# Reading a Binder Interface on a Bacterial Dehydratase

## The site and the starting binder

A glutamate stands out on this target: an acid on a helix whose neighbors are mostly valine and isoleucine. Beside that helix runs a strand with an exposed edge, and around both lie loops rich in phenylalanine. A binder here has to satisfy one buried-looking charge, a greasy surface and a strand edge together.

The target is beta-hydroxyacyl-ACP dehydratase from bacteria, an enzyme of fatty acid synthesis. Every structure and every outcome below comes from computation by a structure prediction model; no assay has measured any of it.

Target sequence: MLTPQEVLDLIPQQRPFRFIDRLVELGESAAVGEYTFRVDETFYEGHFPDNPVTPGVILVEAMCQTGLVALGIHLLGLELPREEVAKTITLFTDAEVEFARVVLPESTVRITAEKIFWRRRKLKSKVRLTLADGTYVAGGTVSGMGVPREQS

Starting binder, a 71-residue minibinder: DEDFSYRFSMKISHEGRKFEIKGRGNNVEIESDSGKVVRFRVPVSPFSDEFRMRLWLRIAREFKEHFGIFI

The predicted pose of the binder on its target:
């Protein structure tokens, strides 16, 4: 079984495309991740000059990195050795999302993910993204599929 | 070179408007609930680690340019 740190180490996305700082919770049916948006995130230069706001599409990616990538790596690690998990990438297949609030630089967000479905490397998760105080920001469902990175 | 076997679907609700986004290989289509359709191509493999970030950034640009929506 992979530890939370081993799961984080196996997430292929790196800065500036990494939106998970730590895993608060990680289990068979759920994952909770946290991320603090930095003032120097590349997208704030264009979104928007003198009025930085986190793009909604970046919130979707943050929800995917906890709810599909991290949780998916954990679930694969229950079935496969680490070296086989490391050869797997997550393909995004479906989402249904809503946005309720904006996220500003220096905000810490919490992503909660609950497994809806896991079978044959296909994962569907119910996801919520909240501010540190629990205020709802965005959420819905995301789905993905683990596939071989090298197809061998 | 495109992988036509890869597909995704996404629904977004924003301020009472609804959008459906569908991908087939590298080709992507955004359809609004008013029937307007926007199409574009993501120039990297869907199996690459950078695909989603390129996809999201392009979607944000298309929403701004064609619907006046900032996501």
């Amino acid at each position: 079984m992979l530890t939370p740190q081993e799961v984080l180490d196996l997430i292929p996305q790196q800065r500036p495309f990494r939106f998970i700082d730590r895993l608060v919770e990680l289990g068979e049916s759920a994952a909770v991740g946290e991320y603090t948006f930095r003032v120097d995130e590349t997208f704030y230069e264009g979104h928007f000059p003198d009025n930085p706001v986190t793009p909604g599409v970046i919130l979707v990616e943050a929800m995917c990195q906890t709810g599909l990538v991290a949780l998916g790596i954990h679930l694969l690690g229950l079935e496969l050795p680490r070296e086989e998990v490391a050869k797997t990438i997550t393909l995004f297949t479906d989402a249904e999302v809503e946005f309720a609030r904006v996220v500003l630089p220096e905000s810490t967000v919490r992503i909660t993910a609950e497994k809806i479905f896991w079978r044959r490397r296909k994962l569907k998760s119910k996801v919520r993204l909240t501010l540190a105080d629990g205020t709802y920001v965005a959420g819905g469902t995301v789905s993905g599929m683990g596939v071989p990175r090298e197809q061998s | 070179d495109e992988d036509f076997s890869y597909r995704f679907s996404m629904k977004i609700s924003h301020e009472g408007r609804k959008f459906e986004i569908k991908g087939r290989g590298n080709n992507v289509e955004i359809e609004s609930d008013s029937g307007k359709v926007v199409r574009f191509r993501v120039p990297v493999s869907p199996f690459s680690d950078e695909f989603r970030m390129r996809l999201w950034l392009r979607i944000a640009r298309e929403f701004k340019e064609h619907f006046g929506i900032f996501i």

The glutamate is Glu61. In the starting model, the binder's Arg52 forms a salt bridge with it and the binder's Trp56 hydrogen-bonds to it, both from the binder's first helix. The binder's strand, residues 8 to 13, pairs backbone to backbone with target Thr93, Ala95 and Val97. Each round below changes the incumbent, the best design so far, and is compared with it.

## The loop ends and the helix center

Round 1 combines Y6D + A60E + F70I, and the result underperforms the incumbent in silico. Tyr6, in the loop before the binder's strand, packs on target Leu91 and Phe92 and its side chain hydrogen-bonds to the backbone of Phe92; Asp6 keeps no steady contact. On the helix, Glu60 gains a hydrogen bond to target His47, while Ile70, near the chain end, still packs on target Phe48. A likely reason is that a small, charged aspartate cannot replace tyrosine's aromatic contacts, though the round does not separate the three mutations. The starting design remains the incumbent.

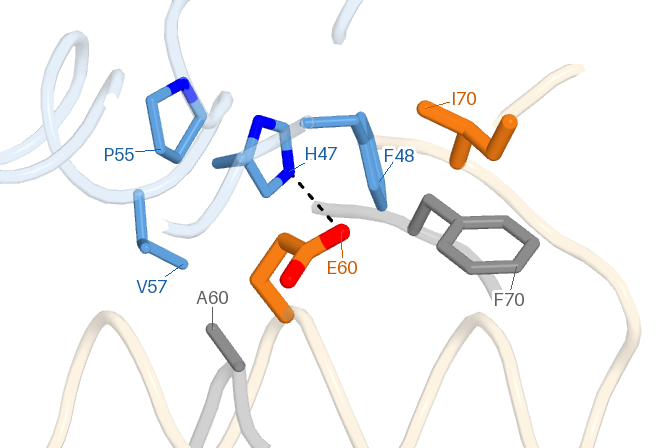
Close-up of A60E + F70I, with the old side chains in gray, the new ones in orange and the target's His47, Phe48, Pro55 and Val57 in blue. The close-ups each come from a single predicted structure, whose polar contacts are dashed; a bond that most other predictions lack is treated as absent in the text.

Round 2 is W56L alone, and it comes out ahead in the prediction. Trp56 lies mid-helix against target Val57, Val60, Glu61 and Phe92, with a hydrogen bond to Glu61. Leu56 gives up that bond and the contacts with Val60 and Phe92, but packs on Phe17, Val57, Ile58 and Glu61. Perhaps the smaller, fully aliphatic side chain suits this greasy patch better than the bulky indole. W56L is carried forward in the new incumbent.

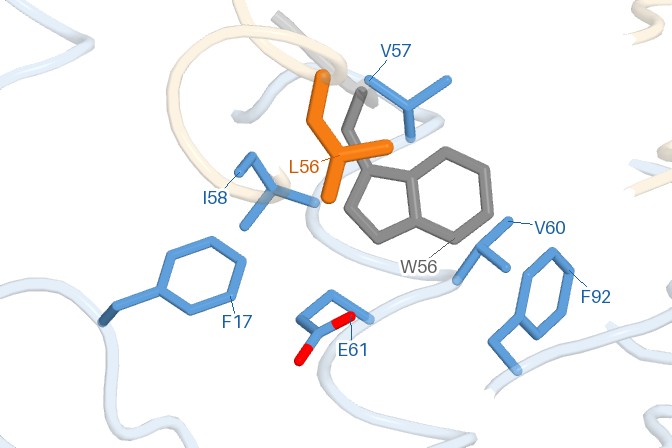
Close-up of W56L with the target's Phe17, Val57, Ile58, Val60, Glu61 and Phe92.

## The pairing strand and the chain start

Round 3 makes S9T, which is predicted to be neutral. Residue 9 sits in the binder's strand, and its backbone hydrogen bonds with target Thr93 and Ala95 survive unchanged. Serine and threonine are both small and carry a hydroxyl, and the contact here belongs to the backbone, so a small effect is unsurprising. The incumbent stays.

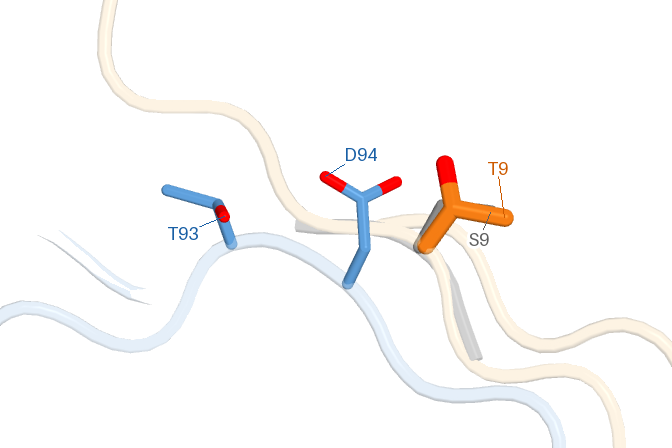
Close-up of S9T with the target's Thr93 and Asp94.

Round 4 joins K11F + R52F + K64G, and the combination lands level with the incumbent in silico. In the strand, Phe11 keeps the backbone pairing with target Ala95 and Val97 and the packing on Glu96. On the helix, Phe52 still packs on target Phe17 and Phe92 but loses the salt bridge with Glu61, since it has no charge to offer. Gly64, farther along, drops the lysine's contact with target Phe48. Gains and losses may be canceling here, so no single mutation can be called harmless. None is kept.

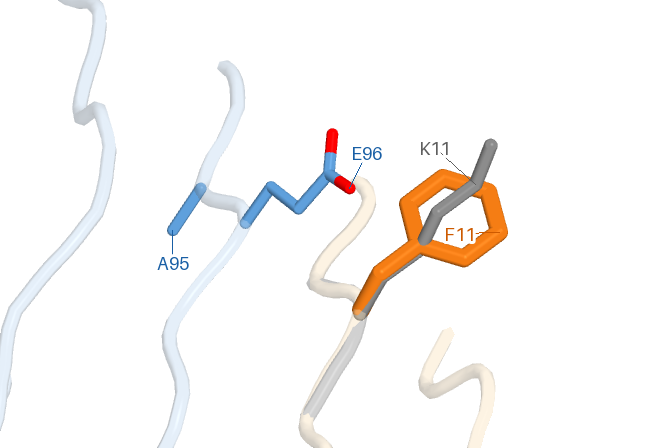
Close-up of K11F with the target's Ala95 and Glu96.

Round 5 is E2I, and the prediction sees no real difference from the incumbent. Residue 2 lies in the loop at the start of the binder and has no steady target contact as glutamate or as isoleucine. With nothing gained or lost there, a neutral result is what one might expect. The incumbent is unchanged.

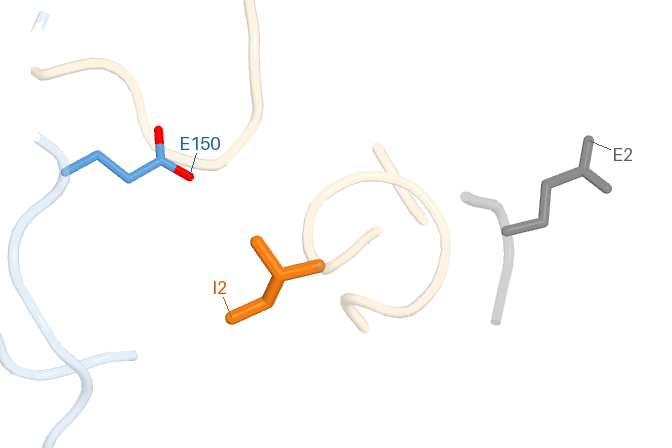
Close-up of E2I, with the old binder laid onto the new pose, and the target's Glu150.

## The helix face and the loop before it

Round 6 brings R52Q + L56S + A60Q, a far poorer predicted binder than the incumbent. Gln52 loses the salt bridge with target Glu61 and the contact with Phe92, keeping only Phe17. Ser56 retains Val57 alone of leucine's four partners. Gln60 does gain a hydrogen bond to target His47 and still packs on Pro55. A plausible inference is that a small, polar serine leaves much of the greasy patch uncovered, but the large drop belongs to the trio. None is carried forward.

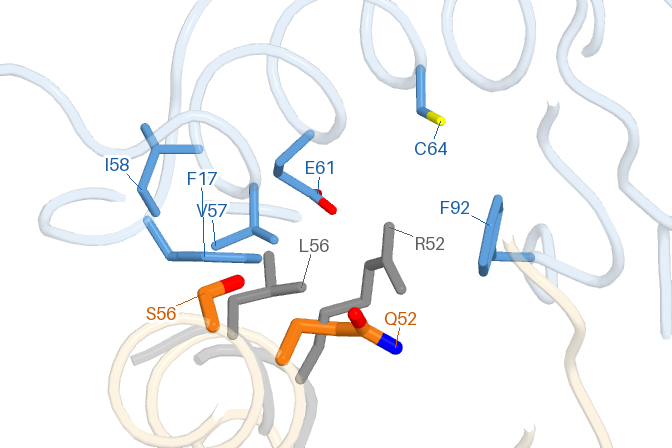
Close-up of R52Q + L56S with the target's Phe17, Val57, Ile58, Glu61, Cys64 and Phe92.

Round 7 is F47D, predicted to be neutral. Phe47 sits in the loop just before the helix, where in this incumbent it packs only on target Leu91; Asp47 has no steady contact. The phenylalanine may have had little to lose in this pose. The incumbent stays.

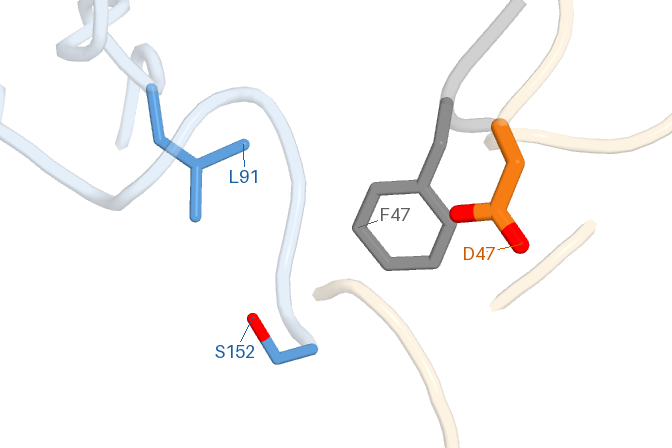
Close-up of F47D with the target's Leu91 and Ser152.

Round 8 tries F47N at the same position, and it too performs on a par with the incumbent in silico. Asn47 also loses the contact with target Leu91 and finds no replacement. Charged or merely polar, the substitute gives the same answer, which suggests that this lone contact counts for little here. Phe47 is retained.

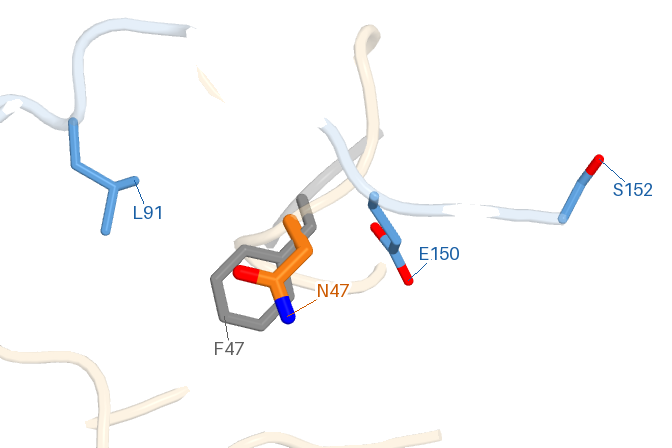
Close-up of F47N with the target's Leu91, Glu150 and Ser152.

## The two chain ends

Round 9 combines D1S + E2I + F70N, and this trio outperforms the incumbent in silico. Residues 1 and 2 have no steady target contact before or after. Asn70, in the loop after the helix, still packs on target Phe48, as the phenylalanine does. Elsewhere, the binder's Pro46 now packs on target Leu91, Phe47 reaches Ile89, and Ser13 packs on Glu98. The contacts at the mutated positions do not explain the gain, and credit cannot be divided among them. All three mutations join W56L in the new incumbent.

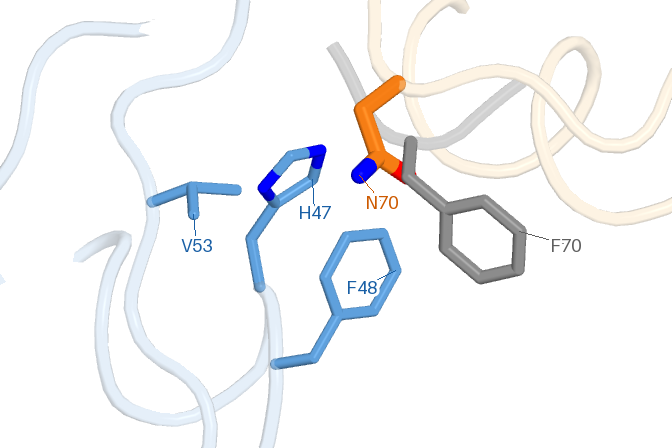
Close-up of F70N with the target's His47, Phe48 and Val53.

## The helix center and its flanks

Round 10 combines E50A + L56Y + I71E, and it falls far behind the incumbent in the prediction. Position 50 has no steady contact either way. Tyr56 actually gains contacts, packing on target Phe17 and hydrogen-bonding to Glu61. At the chain end, Glu71 trades packing on target Phe99 for Val102 and a backbone hydrogen bond with Gly56. The binder's Pro46 and Phe47 also lose contacts. Replacing a greasy isoleucine with a charged glutamate may be part of the cost, but the round cannot isolate it. The incumbent stands.

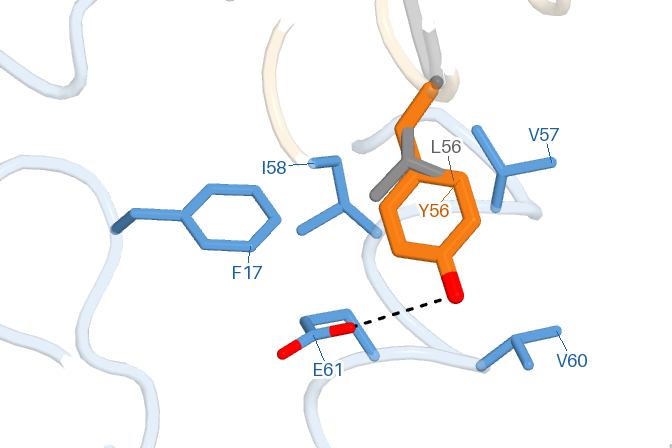
Close-up of L56Y with the target's Phe17, Val57, Ile58, Val60 and Glu61.

Round 11 is L56I alone, a poorer predicted binder than the incumbent. Ile56 gains target Phe17 and keeps Val57 and Ile58, but no longer packs on Glu61. In the loop, Pro46 loses Leu91, and Phe47 loses Ile89 and Val147. Leucine and isoleucine are equally greasy and equal in size, so the difference probably lies in where the side chain branches. Leu56 stays.

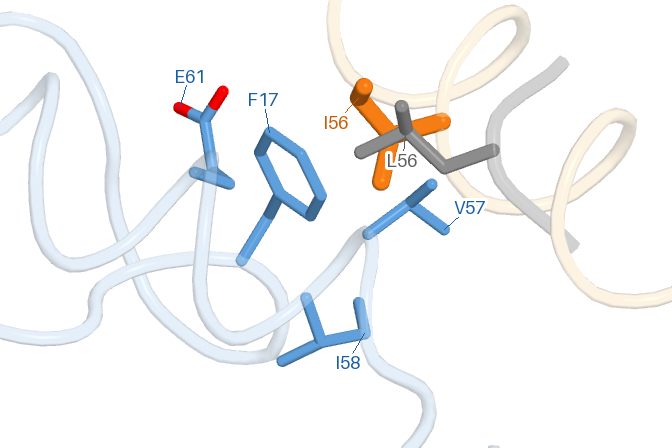
Close-up of L56I with the target's Phe17, Val57, Ile58 and Glu61.

Round 12 joins F47N + R52K + H66K, and the prediction places it behind the incumbent. Phe47 now has target Ile89, Val147 and Glu150 to lose, and Asn47 loses them all. Lys52 keeps a positive charge but not the salt bridge with Glu61, packing on Phe17 instead. Position 66 has no steady contact either way. Tyr6 also loses its contacts, while residues 3 to 5 gain some. A polar asparagine probably cannot stand in for phenylalanine's greasy contacts, which were fewer when F47N was tried alone. Nothing is carried forward.

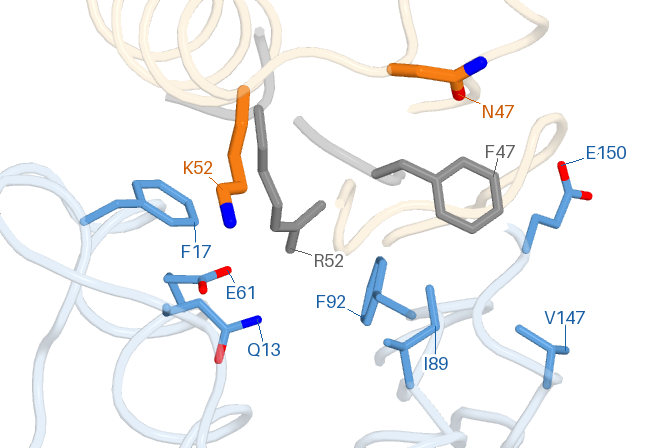
Close-up of F47N + R52K with the target's Gln13, Phe17, Glu61, Ile89, Phe92, Val147 and Glu150.

Round 13 brings E15M + L56F + L57R, predicted to be deleterious as a set. Met15, in the loop after the strand, touches target Phe99 only lightly, as the glutamate did. Phe56 swaps Ile58 for Val60 and Phe92. Arg57 loses leucine's packing on target Phe43 and makes only slight contact with Pro16 and Thr42. A charged arginine is a doubtful substitute for leucine against an aromatic ring's greasy surroundings, though the blame remains shared. The incumbent is unchanged.

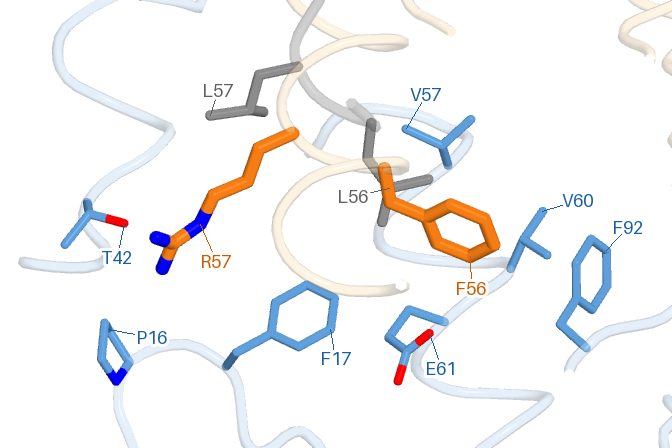
Close-up of L56F + L57R with the target's Pro16, Phe17, Thr42, Val57, Val60, Glu61 and Phe92.

## The helix start, the strand and the outer loops

Round 14 is D49N, and it underperforms the incumbent in silico. Asp49, at the start of the helix, packs on target Gln13 and Phe17; Asn49 holds neither. The two side chains are nearly the same size, so the lost negative charge is the likeliest cause. Asp49 stays.

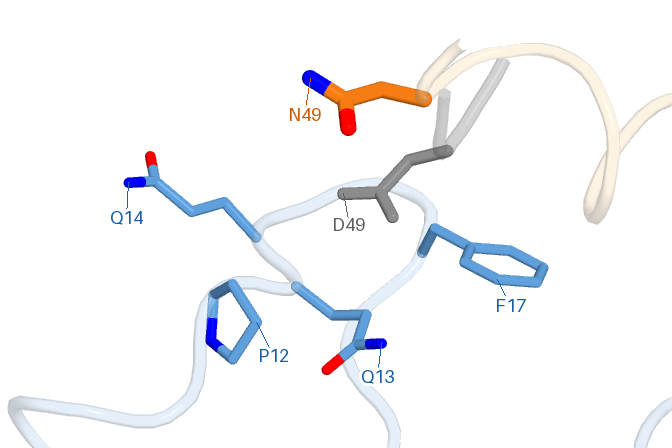
Close-up of D49N with the target's Pro12, Gln13, Gln14 and Phe17.

Round 15 is I12V, which the prediction scores as neutral. In the binder's strand, Val12 packs on target Phe99 just as Ile12 does. Both side chains are greasy and branched, so the shorter one may simply suffice. The incumbent keeps Ile12.

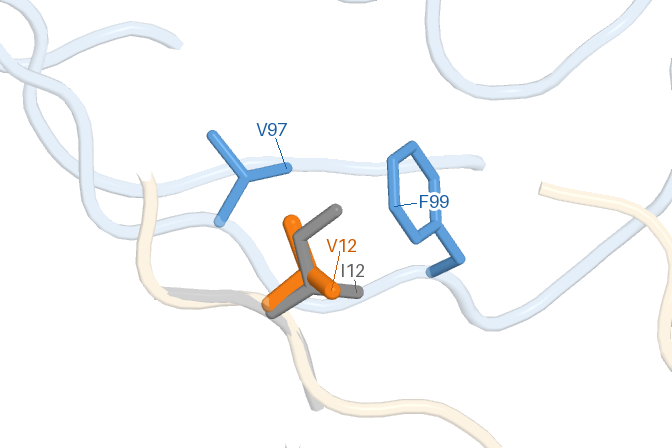
Close-up of I12V with the target's Val97 and Phe99.

Round 16 is I71F, and it neither gains nor loses ground in silico. Phe71, the binder's last residue, still packs on target Phe99. One greasy side chain appears to serve as well as another. Ile71 remains.

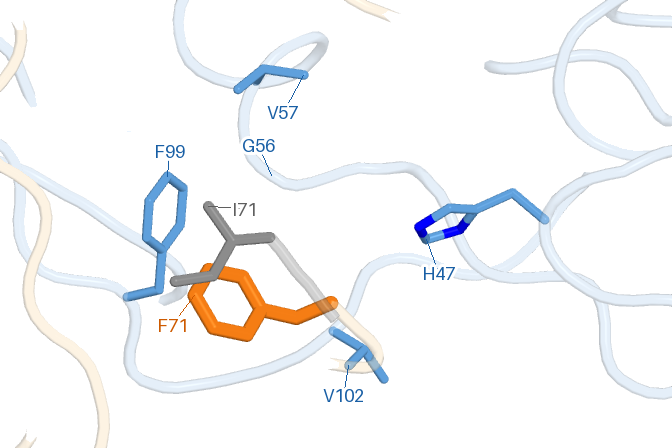
Close-up of I71F with the target's His47, Gly56, Val57, Phe99 and Val102.

Round 17 is Y6L, a poorer predicted binder than the incumbent. Leu6 only grazes target Leu91 and loses the side-chain hydrogen bond to the backbone of Phe92. Leucine is greasy but has neither ring nor hydroxyl, which probably explains the loss. The incumbent stands.

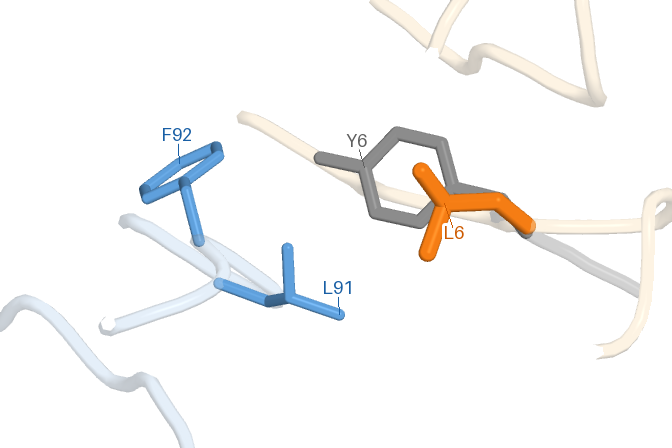
Close-up of Y6L with the target's Leu91 and Phe92.

The overall best is therefore the incumbent from round 9, carrying D1S, E2I, W56L and F70N. It is a better predicted binder than the starting design.

Final binder: SIDFSYRFSMKISHEGRKFEIKGRGNNVEIESDSGKVVRFRVPVSPFSDEFRMRLLLRIAREFKEHFGINI

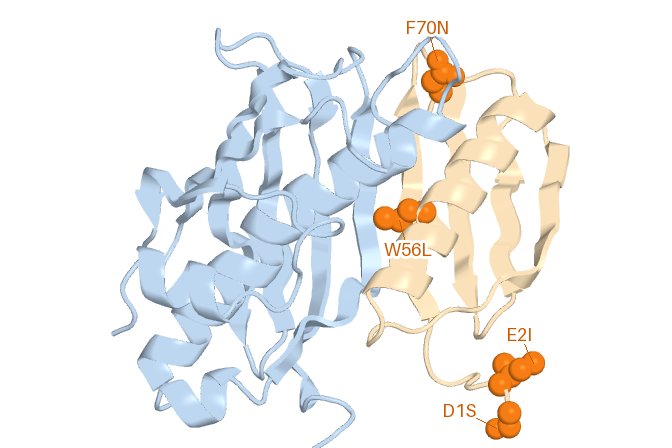
The whole final complex, with the target in pale blue, the binder in pale orange and the side chains that differ from the start as orange spheres.

## What this target wants from a binder

The predictions favor leucine at position 56, against target Val57, Ile58 and Glu61. Tryptophan and isoleucine each fare worse in direct comparison; serine, tyrosine and phenylalanine do so only in combinations. A hydrogen bond to Glu61 from this position does not ensure a better result.

They also favor tyrosine at position 6, where an aromatic ring and a hydroxyl serve Leu91 and Phe92, and aspartate at position 49, where even asparagine falls short. Arg52 answers Glu61's charge, but its value is never isolated, and one combination without it is neutral.

The strand pairs through its backbone, so position 9 tolerates a small change, and position 12 needs only a greasy side chain for Phe99. Position 71 likewise accepts isoleucine or phenylalanine; a charge there is suspect, as it is at position 57 beside Phe43. Phe47 is dispensable in one pose and possibly useful in another. At position 60, polar side chains that reach His47 appear only in losing combinations.

What the predictions advise against, then, is trading a well-placed greasy or aromatic side chain for a polar one merely to gain a hydrogen bond.